An arginine on a helix of the toxin HicA offers an antibody both a positive charge and a long flank to rest against. The target's sequence is: MSRKPPVLKARELMAVLNKLGFRAIRQKGSHVFFQHGDGRSTLVPVHGGEDIGRGLLRQILREIQISPEDFTDLL

The starting antibody Fv, with its heavy and light chains, is: VH: EVQLVQSGAEVKKPGESLKISCKGSGYNFTRNDIGWVRQMPGKGLEWMGIIFPYDSDTRYSPSFQGQVTISADKSITTAYLQWSSLKASDTAMYYCARYNYFTGYDYWGQGTLVTVSS VL: DIVMTQTPLSSPVTLGQPASISCRSSQSLLDEYGINYLSWLQQRPGQPPRLLIYDASTRASGVPDRFSGSGAGTDFTLKISRVEAEDVGVYYCMQDDILPFTFGGGTKVEIK

Predicted structure:
């Protein structure tokens, strides 16, 4: 019995970041650095199809200054 | 934009089967989940369960496990709630709602009134 | 299961005056990223529920700023700074931290 609701895959998050104008700049180990032309940036863990937890997703959205509603519209 | 449109009101007798529907539009149906919520007349909201249409993973409240079946058909972007044998105590309003990983239950259907009486 | 307890059951309020609704959870809803998995819903008479607040304090799109949420962990509050006629209805808190999701019992806001 799972106690937590399902989560988003890293590749799905990265696809939305691309739609928002962020580009992968470099990868260091298990993290990919994404940056927008306006200087906003974030890190995405990419451990071979890893699930991204809801709390981490919210932290990433705060870093890139995108509302959950706008993010959801791009999924 | 995002809409959840439920099937119409039902008047049934005890012992009959019933399947009600919730059609989603204006969003990626398989990337968002559908929950079902019961509201008995004059009472509060009760979470019944949730389905993840991508893989049909379905989770029930313990109170509703074995009492109802939640399902989805992603080819027509529709979720379902069904009973094999209705009871008078199943008389209630039933809502579907989209569960979003960030915002929770952010869009709700209009409700389906189910009346079960002799 | 997480038990959600709302008070008061009924909140009669004079138009233009504030209203305050409390919600307590039987265990913490806070994660390691500082997110509280607590929503507030509004149900106007004869209508489906509507999302007002998620993550304890973030207003959903289109929700007037007279609605505000606060609190953390196990103790949460919804405030309406100046109650309007359209605010009549039942308000529910809900936790979406762990399954099964659970609702508070509801608080009826009405004009006296």
């Amino acid at each position: 019995m799972s106690r937590k609701p399902p989560v988003l895959k890293a590749r799905e998050l990265m696809a939305v970041l691309n739609k928002l104008g962020f580009r992968a700049i470099r990868q260091k180990g298990s993290h990919v650095f994404f940056q927008h032309g306006d200087g906003r940036s974030t890190l995405v863990p990419v451990h071979g199809g890893e699930d991204i937890g809801r709390g981490l997703l919210r932290q990433i959205l705060r870093e890139i200054q995108i509302s959950p509603e706008d993010f959801t519209d791009l999924l | 934009e995002v809409q959840l449109v439920q099937s119409g009101a039902e008047v049934k007798k005890p012992g009959e089967s019933l399947k009600i529907s919730c059609k989603g539009s204006g969003y990626n149906f398989t990337r968002n989940d559908i929950g079902w919520v019961r509201q008995m007349p004059g009472k509060g909201l009760e979470w019944m369960g949730i389905i993840f249409p991508y893989d049909s993973d379905t989770r029930y409240s313990p109170s509703f496990q074995g009492q109802v079946t939640i399902s989805a058909d992603k080819s027509i972007t529709t979720a379902y709630l069904q009973w094999s044998s209705l009871k008078a105590s199943d008389t209630a309003m039933y809502y579907c709602a989209r569960y979003n990983y960030f915002t929770g239950y952010d869009y709700w259907g209009q409700g389906t009134l189910v009346t079960v009486s002799s | 299961d997480i038990v959600m307890t709302q008070t008061p059951l009924s909140s009669p309020v004079t138009l233009g005056q504030p209203a305050s609704i409390s919600c307590r959870s039987s265990q913490s809803l806070l994660d390691e990223y500082g997110i509280n998995y607590l929503s507030w819903l509004q149900q106007r008479p004869g209508q489906p529920p509507r999302l007002l607040i998620y993550d304890a304090s973030t207003r959903a799109s289109g929700v007037p700023d007279r609605f505000s949420g606060s609190g953390a962990g196990t103790d949460f509050t919804l405030k309406i700074s100046r109650v309007e006629a359209e605010d009549v209805g039942v308000y529910y808190c809900m936790q979406d931290d762990i399954l099964p999701f659970t609702f508070g019992g509801g608080t009826k806001v009405e004009i006296k």

That arginine is R54. Numbering runs sequentially along each chain; antibody residues are marked heavy or light, and unmarked residues belong to HicA. All structures here are computed, and every effect on binding is an estimate that no experiment has checked. Each mutant is compared with the incumbent, the best design so far.

What follows from pairing N to M at heavy position 28 with R to I at heavy position 31? The pair is predicted to weaken binding. Neither the start nor this CDR-H1 mutant can be placed reliably on HicA, so contacts offer no explanation.

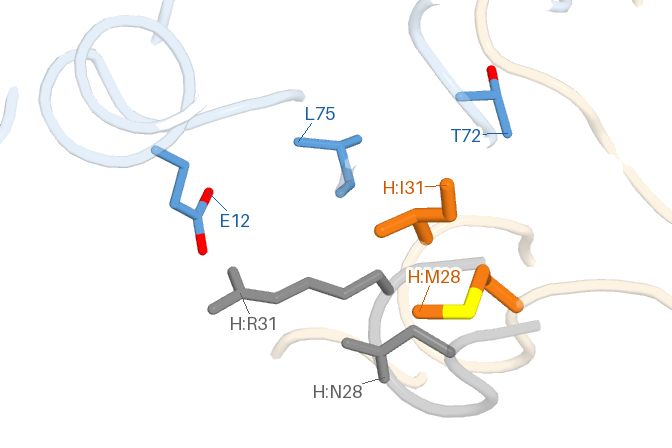
Heavy N to M at 28 and R to I at 31 near E12, T72 and L75, with old side chains gray, new ones orange and target residues blue. Dashes in these pictures mark polar contacts in a single prediction; only those that persist from model to model count as bonds in the text.

How does Y to I at heavy position 99, in CDR-H3, fare? It is predicted to diminish binding. Again no dependable structure shows why, and the start remains the incumbent.

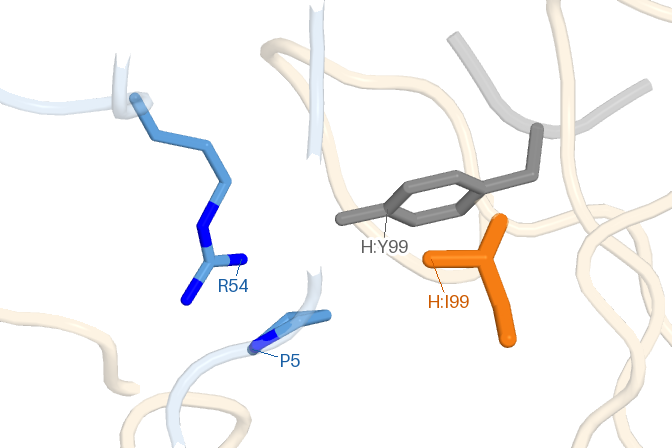
Heavy Y to I at 99, beside P5 and R54.

What about Y to V at heavy position 101, in the same loop? This mutation is predicted to strengthen binding and is carried forward. The complex now takes a definite shape, with valine against V7 and R54 and its backbone hydrogen-bonded to R58. A compact side chain may fit where the ring could not.

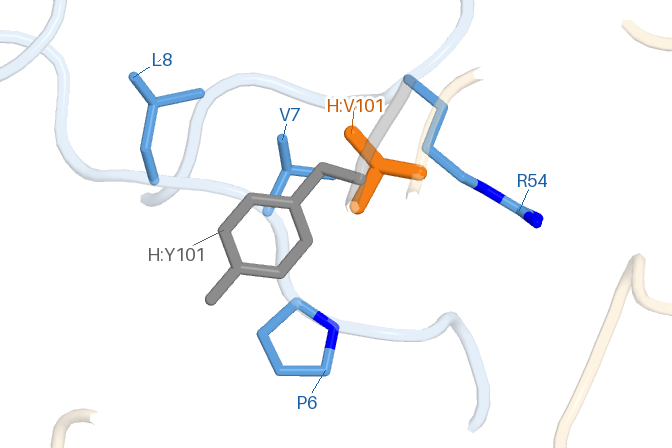
Heavy Y to V at 101, among P6, V7, L8 and R54.

What does L to Y at light position 99 do? It is predicted to weaken binding. This CDR-L3 leucine lies against R3, and their backbones share a hydrogen bond. The mutant's placement is uncertain, perhaps because a bulkier ring disturbs that close approach.

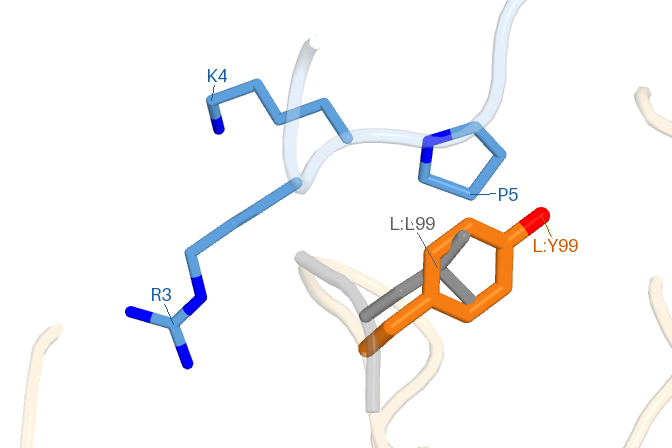
Light L to Y at 99, with R3, K4 and P5.

And D to Y at light position 97, also in CDR-L3? Binding is predicted to weaken sharply. Aspartate forms a salt bridge with K4 and a backbone hydrogen bond to R54. Tyrosine cannot supply the negative charge, which may be why no clear binding mode emerges.

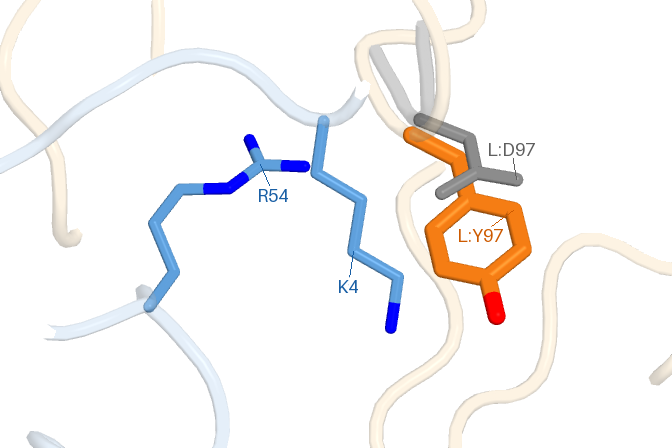
Light D to Y at 97, near K4 and R54.

What if T to I at heavy position 58 accompanies F to R at heavy position 102? Together they are predicted to diminish binding greatly, leaving the arrangement unresolved. Heavy T58, in CDR-H2, has no lasting contact, whereas heavy F102, in CDR-H3, nestles among L57, R58, L61, P68 and F71. Arginine probably suits this mostly hydrophobic patch poorly, although neither mutation is tested alone.

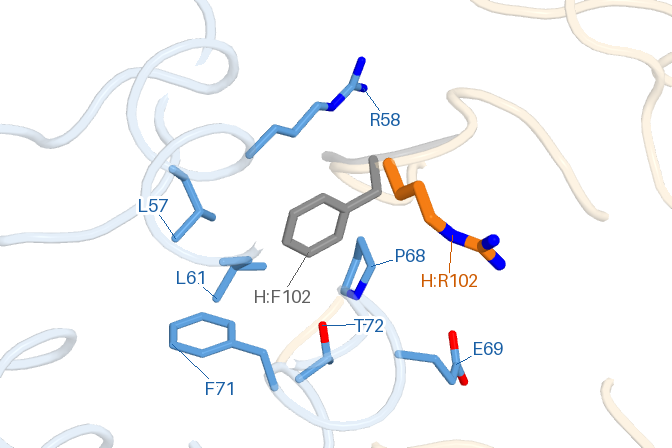
Heavy F to R at 102, facing L57, R58, L61, P68 and F71.

How do R to I at heavy position 31 and Y to I at heavy position 99 behave together? They are predicted to weaken binding severely. In the incumbent, heavy R31 forms a salt bridge with E12 and touches L75, while heavy Y99 hydrogen-bonds to R54. The mutant has no reliable placement, and the blame cannot be apportioned.

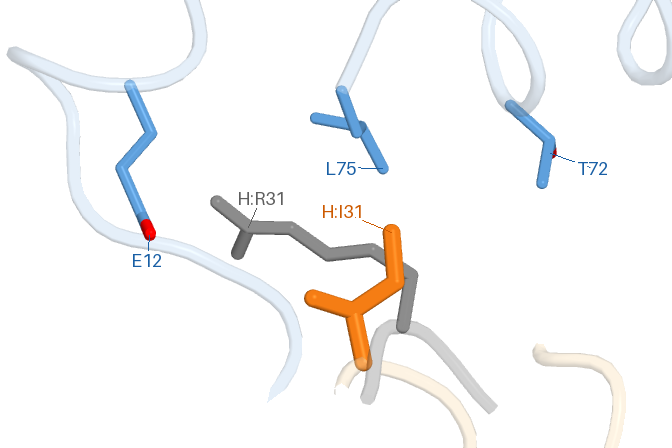
Heavy R to I at 31, overlaid on the earlier design's pose near E12, T72 and L75.

What comes of Y to R at light position 33, in CDR-L1? Predicted binding drops steeply. Tyrosine covers G55, L56 and Q59, and with arginine the model finds no settled complex. A flat ring plausibly suits the helix surface that glycine leaves open.

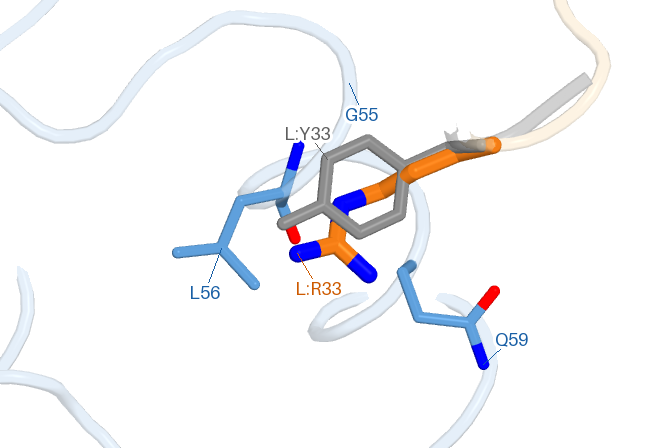
Light Y to R at 33, beside G55, L56 and Q59.

And Y to T at light position 33? This too is predicted to diminish binding greatly, with the geometry left in doubt. Neither a long charged replacement nor a short neutral one serves, which suggests that the ring matters.

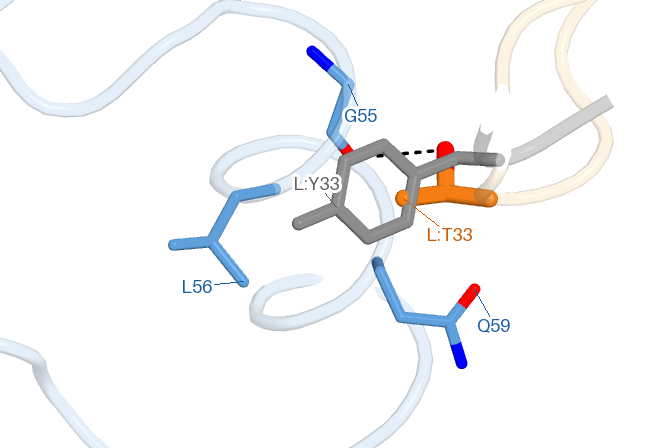
Light Y to T at 33, beside G55, L56 and Q59.

What is the effect of D to Q at light position 97? It is predicted to weaken binding substantially. Glutamine is polar but cannot form the salt bridge to K4, and the mutant lacks a trustworthy fit. Alongside the tyrosine result, this points to a need for negative charge.

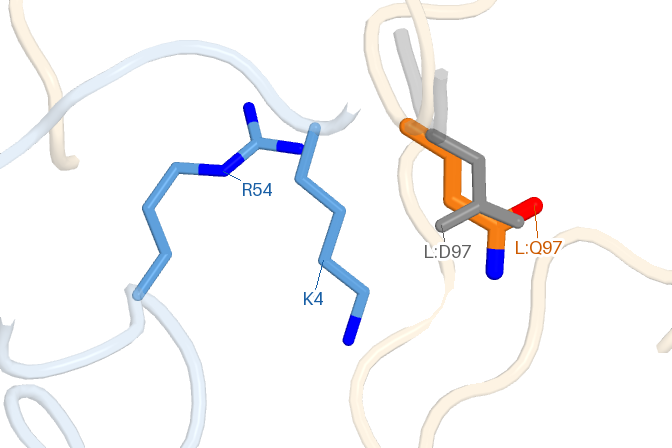
Light D to Q at 97, near K4 and R54.

How does Y to D at light position 37, in CDR-L1, turn out? A large loss of binding is predicted, with no firm orientation. Tyrosine leans on R54 and hydrogen-bonds to the backbone of G55. Aspartate is probably too short to do either, despite complementing the arginine's charge.

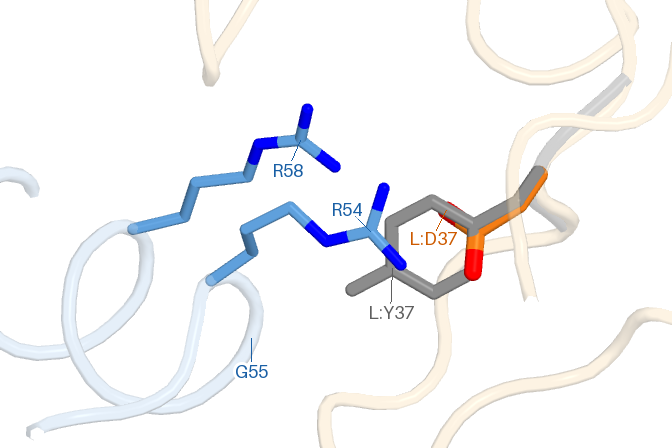
Light Y to D at 37, overlaid on the earlier design's pose near R54, G55 and R58.

What about Y to F at light position 37? It is predicted to weaken binding, though less than aspartate does. The complex is again uncertain, but phenylalanine lacks only the hydroxyl, so the bond to G55 appears to count.

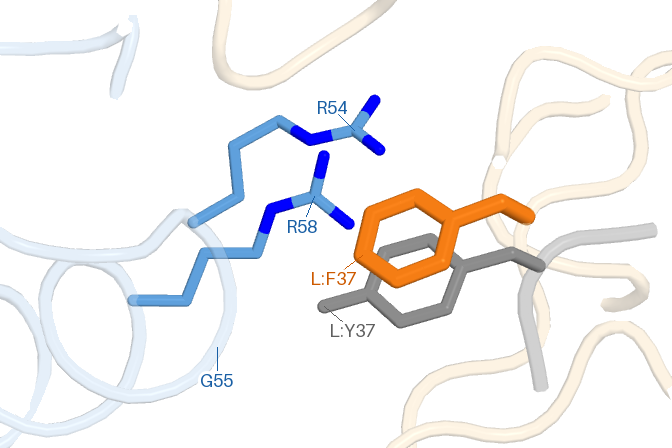
Light Y to F at 37, with R54, G55 and R58.

Where does Y to V at heavy position 99 lead? The mutation is predicted to diminish binding sharply, and the model cannot position the mutant securely. Valine removes both the ring and the hydroxyl available to bond with R54, so this result alone cannot say which matters.

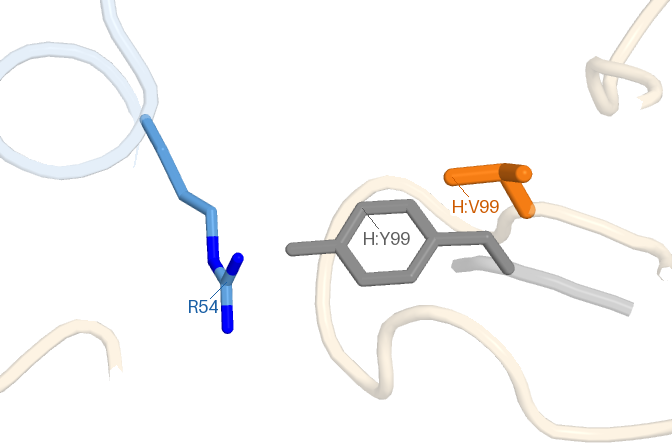
Heavy Y to V at 99, beside R54.

What happens when D to Y at light position 97 joins I to W at light position 98? Binding is predicted to weaken greatly, without a credible complex. The salt bridge to K4 is forfeited, and light I98, which rests on R3 and K4, gives way to a larger residue. The tyrosine is very costly by itself, so the tryptophan's effect is unknown.

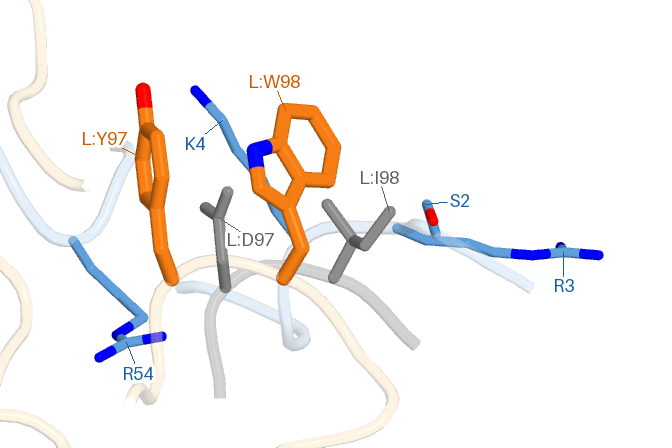
Light D to Y at 97 and I to W at 98, with S2, R3, K4 and R54.

How does Y to W at light position 37 compare? It is predicted to diminish binding severely, and the contacts cannot be read with confidence. Being aromatic seems insufficient: this position probably needs tyrosine's shape against R54 and its hydroxyl aimed at G55.

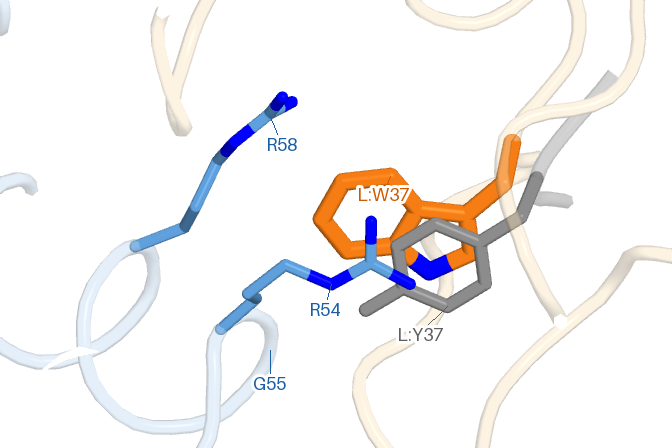
Light Y to W at 37, with R54, G55 and R58.

And Y to W at heavy position 99? This mutant is predicted to boost binding greatly and becomes the incumbent. Tryptophan trades the hydrogen bond to R54 for packing against P5 and R54. Meanwhile R54 gains a bond to the backbone of heavy V101 and loses one to that of light D97. Given the isoleucine and valine results, broad aromatic surface seems more valuable here than the hydroxyl.

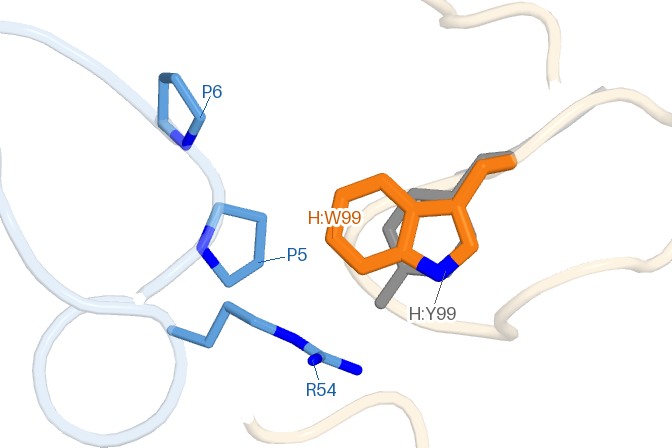
Heavy Y to W at 99, among P5, P6 and R54.

What results from W to R at heavy position 99 with Y to W at light position 37? The combination is predicted to weaken binding sharply. Heavy R99 still touches P5 but brings positive charge close to R54, while light W37 keeps contact with R54 and loses the G55 bond. The backbone bonds from heavy V101 and heavy F102 to R58 also vanish, though heavy V101 gains packing against R54. Both mutations probably contribute.

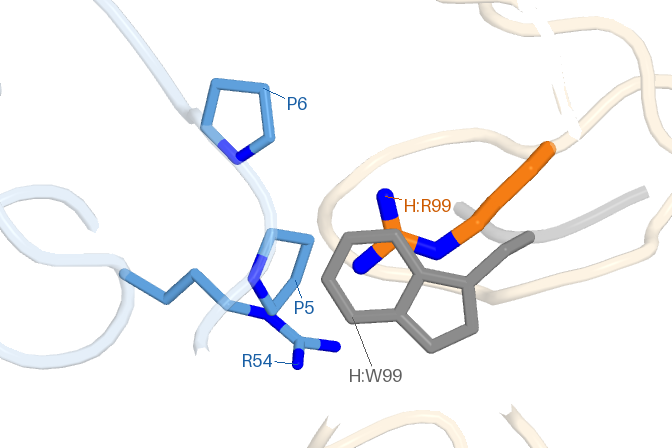
Heavy W to R at 99, among P5, P6 and R54.

What do D to L at heavy position 33 and F to V at heavy position 102 do together? They are predicted to strengthen binding, and both are kept. In CDR-H1, leucine reaches P6 where aspartate had no persistent partner, while heavy F52 lets go of P6. Valine retains L57, L61, P68 and the backbone bond to R58, exchanging packing against R58 for F71. New packing also joins heavy R31 to E12, heavy V101 to L8 and light Y54 to P68. A closer hydrophobic fit is plausible, but neither mutation can claim the gain alone.

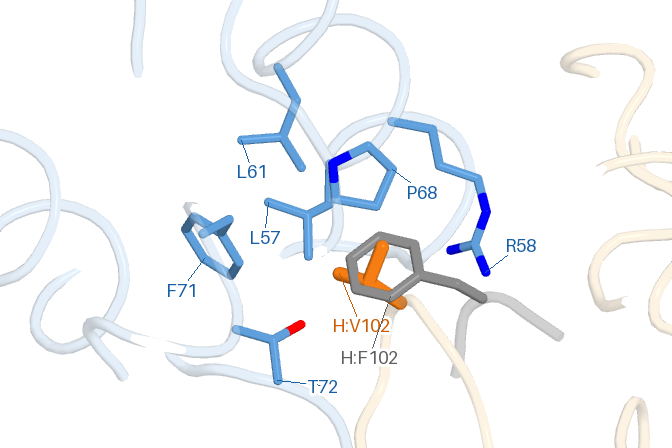
Heavy F to V at 102, facing L57, R58, L61, P68 and F71.

This mutant is the best overall, carrying heavy L33, heavy W99, heavy V101 and heavy V102 with an unchanged light chain. It is predicted to bind far more strongly than the start, with moderate confidence in the modeled interface. Its sequence is: VH: EVQLVQSGAEVKKPGESLKISCKGSGYNFTRNLIGWVRQMPGKGLEWMGIIFPYDSDTRYSPSFQGQVTISADKSITTAYLQWSSLKASDTAMYYCARWNVVTGYDYWGQGTLVTVSS VL: DIVMTQTPLSSPVTLGQPASISCRSSQSLLDEYGINYLSWLQQRPGQPPRLLIYDASTRASGVPDRFSGSGAGTDFTLKISRVEAEDVGVYYCMQDDILPFTFGGGTKVEIK

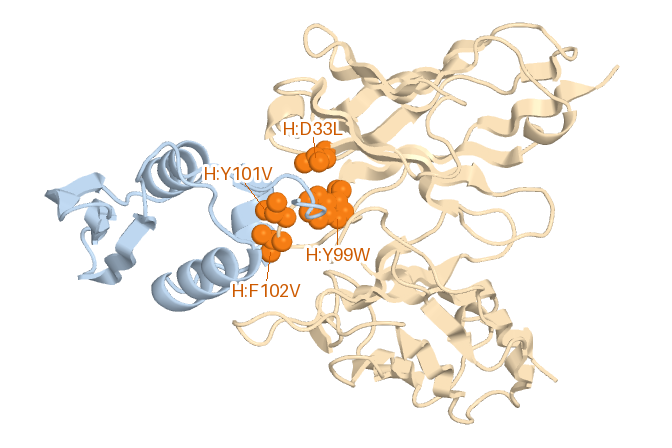
The final complex, with HicA pale blue, the antibody pale orange and side chains that differ from the start as orange spheres.

The predictions favor surrounding R54 with rings and opposite charge: tryptophan at heavy 99, tyrosine at light 37 and aspartate at light 96. They favor valine at heavy 101 against V7 and L8, and hydrophobic residues at heavy 33 and heavy 102, where leucine and valine are supported only as a pair. The CDR-H3 backbone and light D55 hold R58, light Y33 covers the helix at G55, and light L99 pairs its backbone with R3. Further salt bridges link light D97 to K4 and heavy R31 to E12. The roles of light D55 and light D96 rest on modeled contacts alone.

The predictions disfavor neutralizing light D97, replacing light Y33 or light Y37, and putting tyrosine at light 99 or a smaller aliphatic residue at heavy 99. On the evidence of paired mutations, they also argue against adding arginine beside R54 or within the hydrophobic patch around L57 and L61.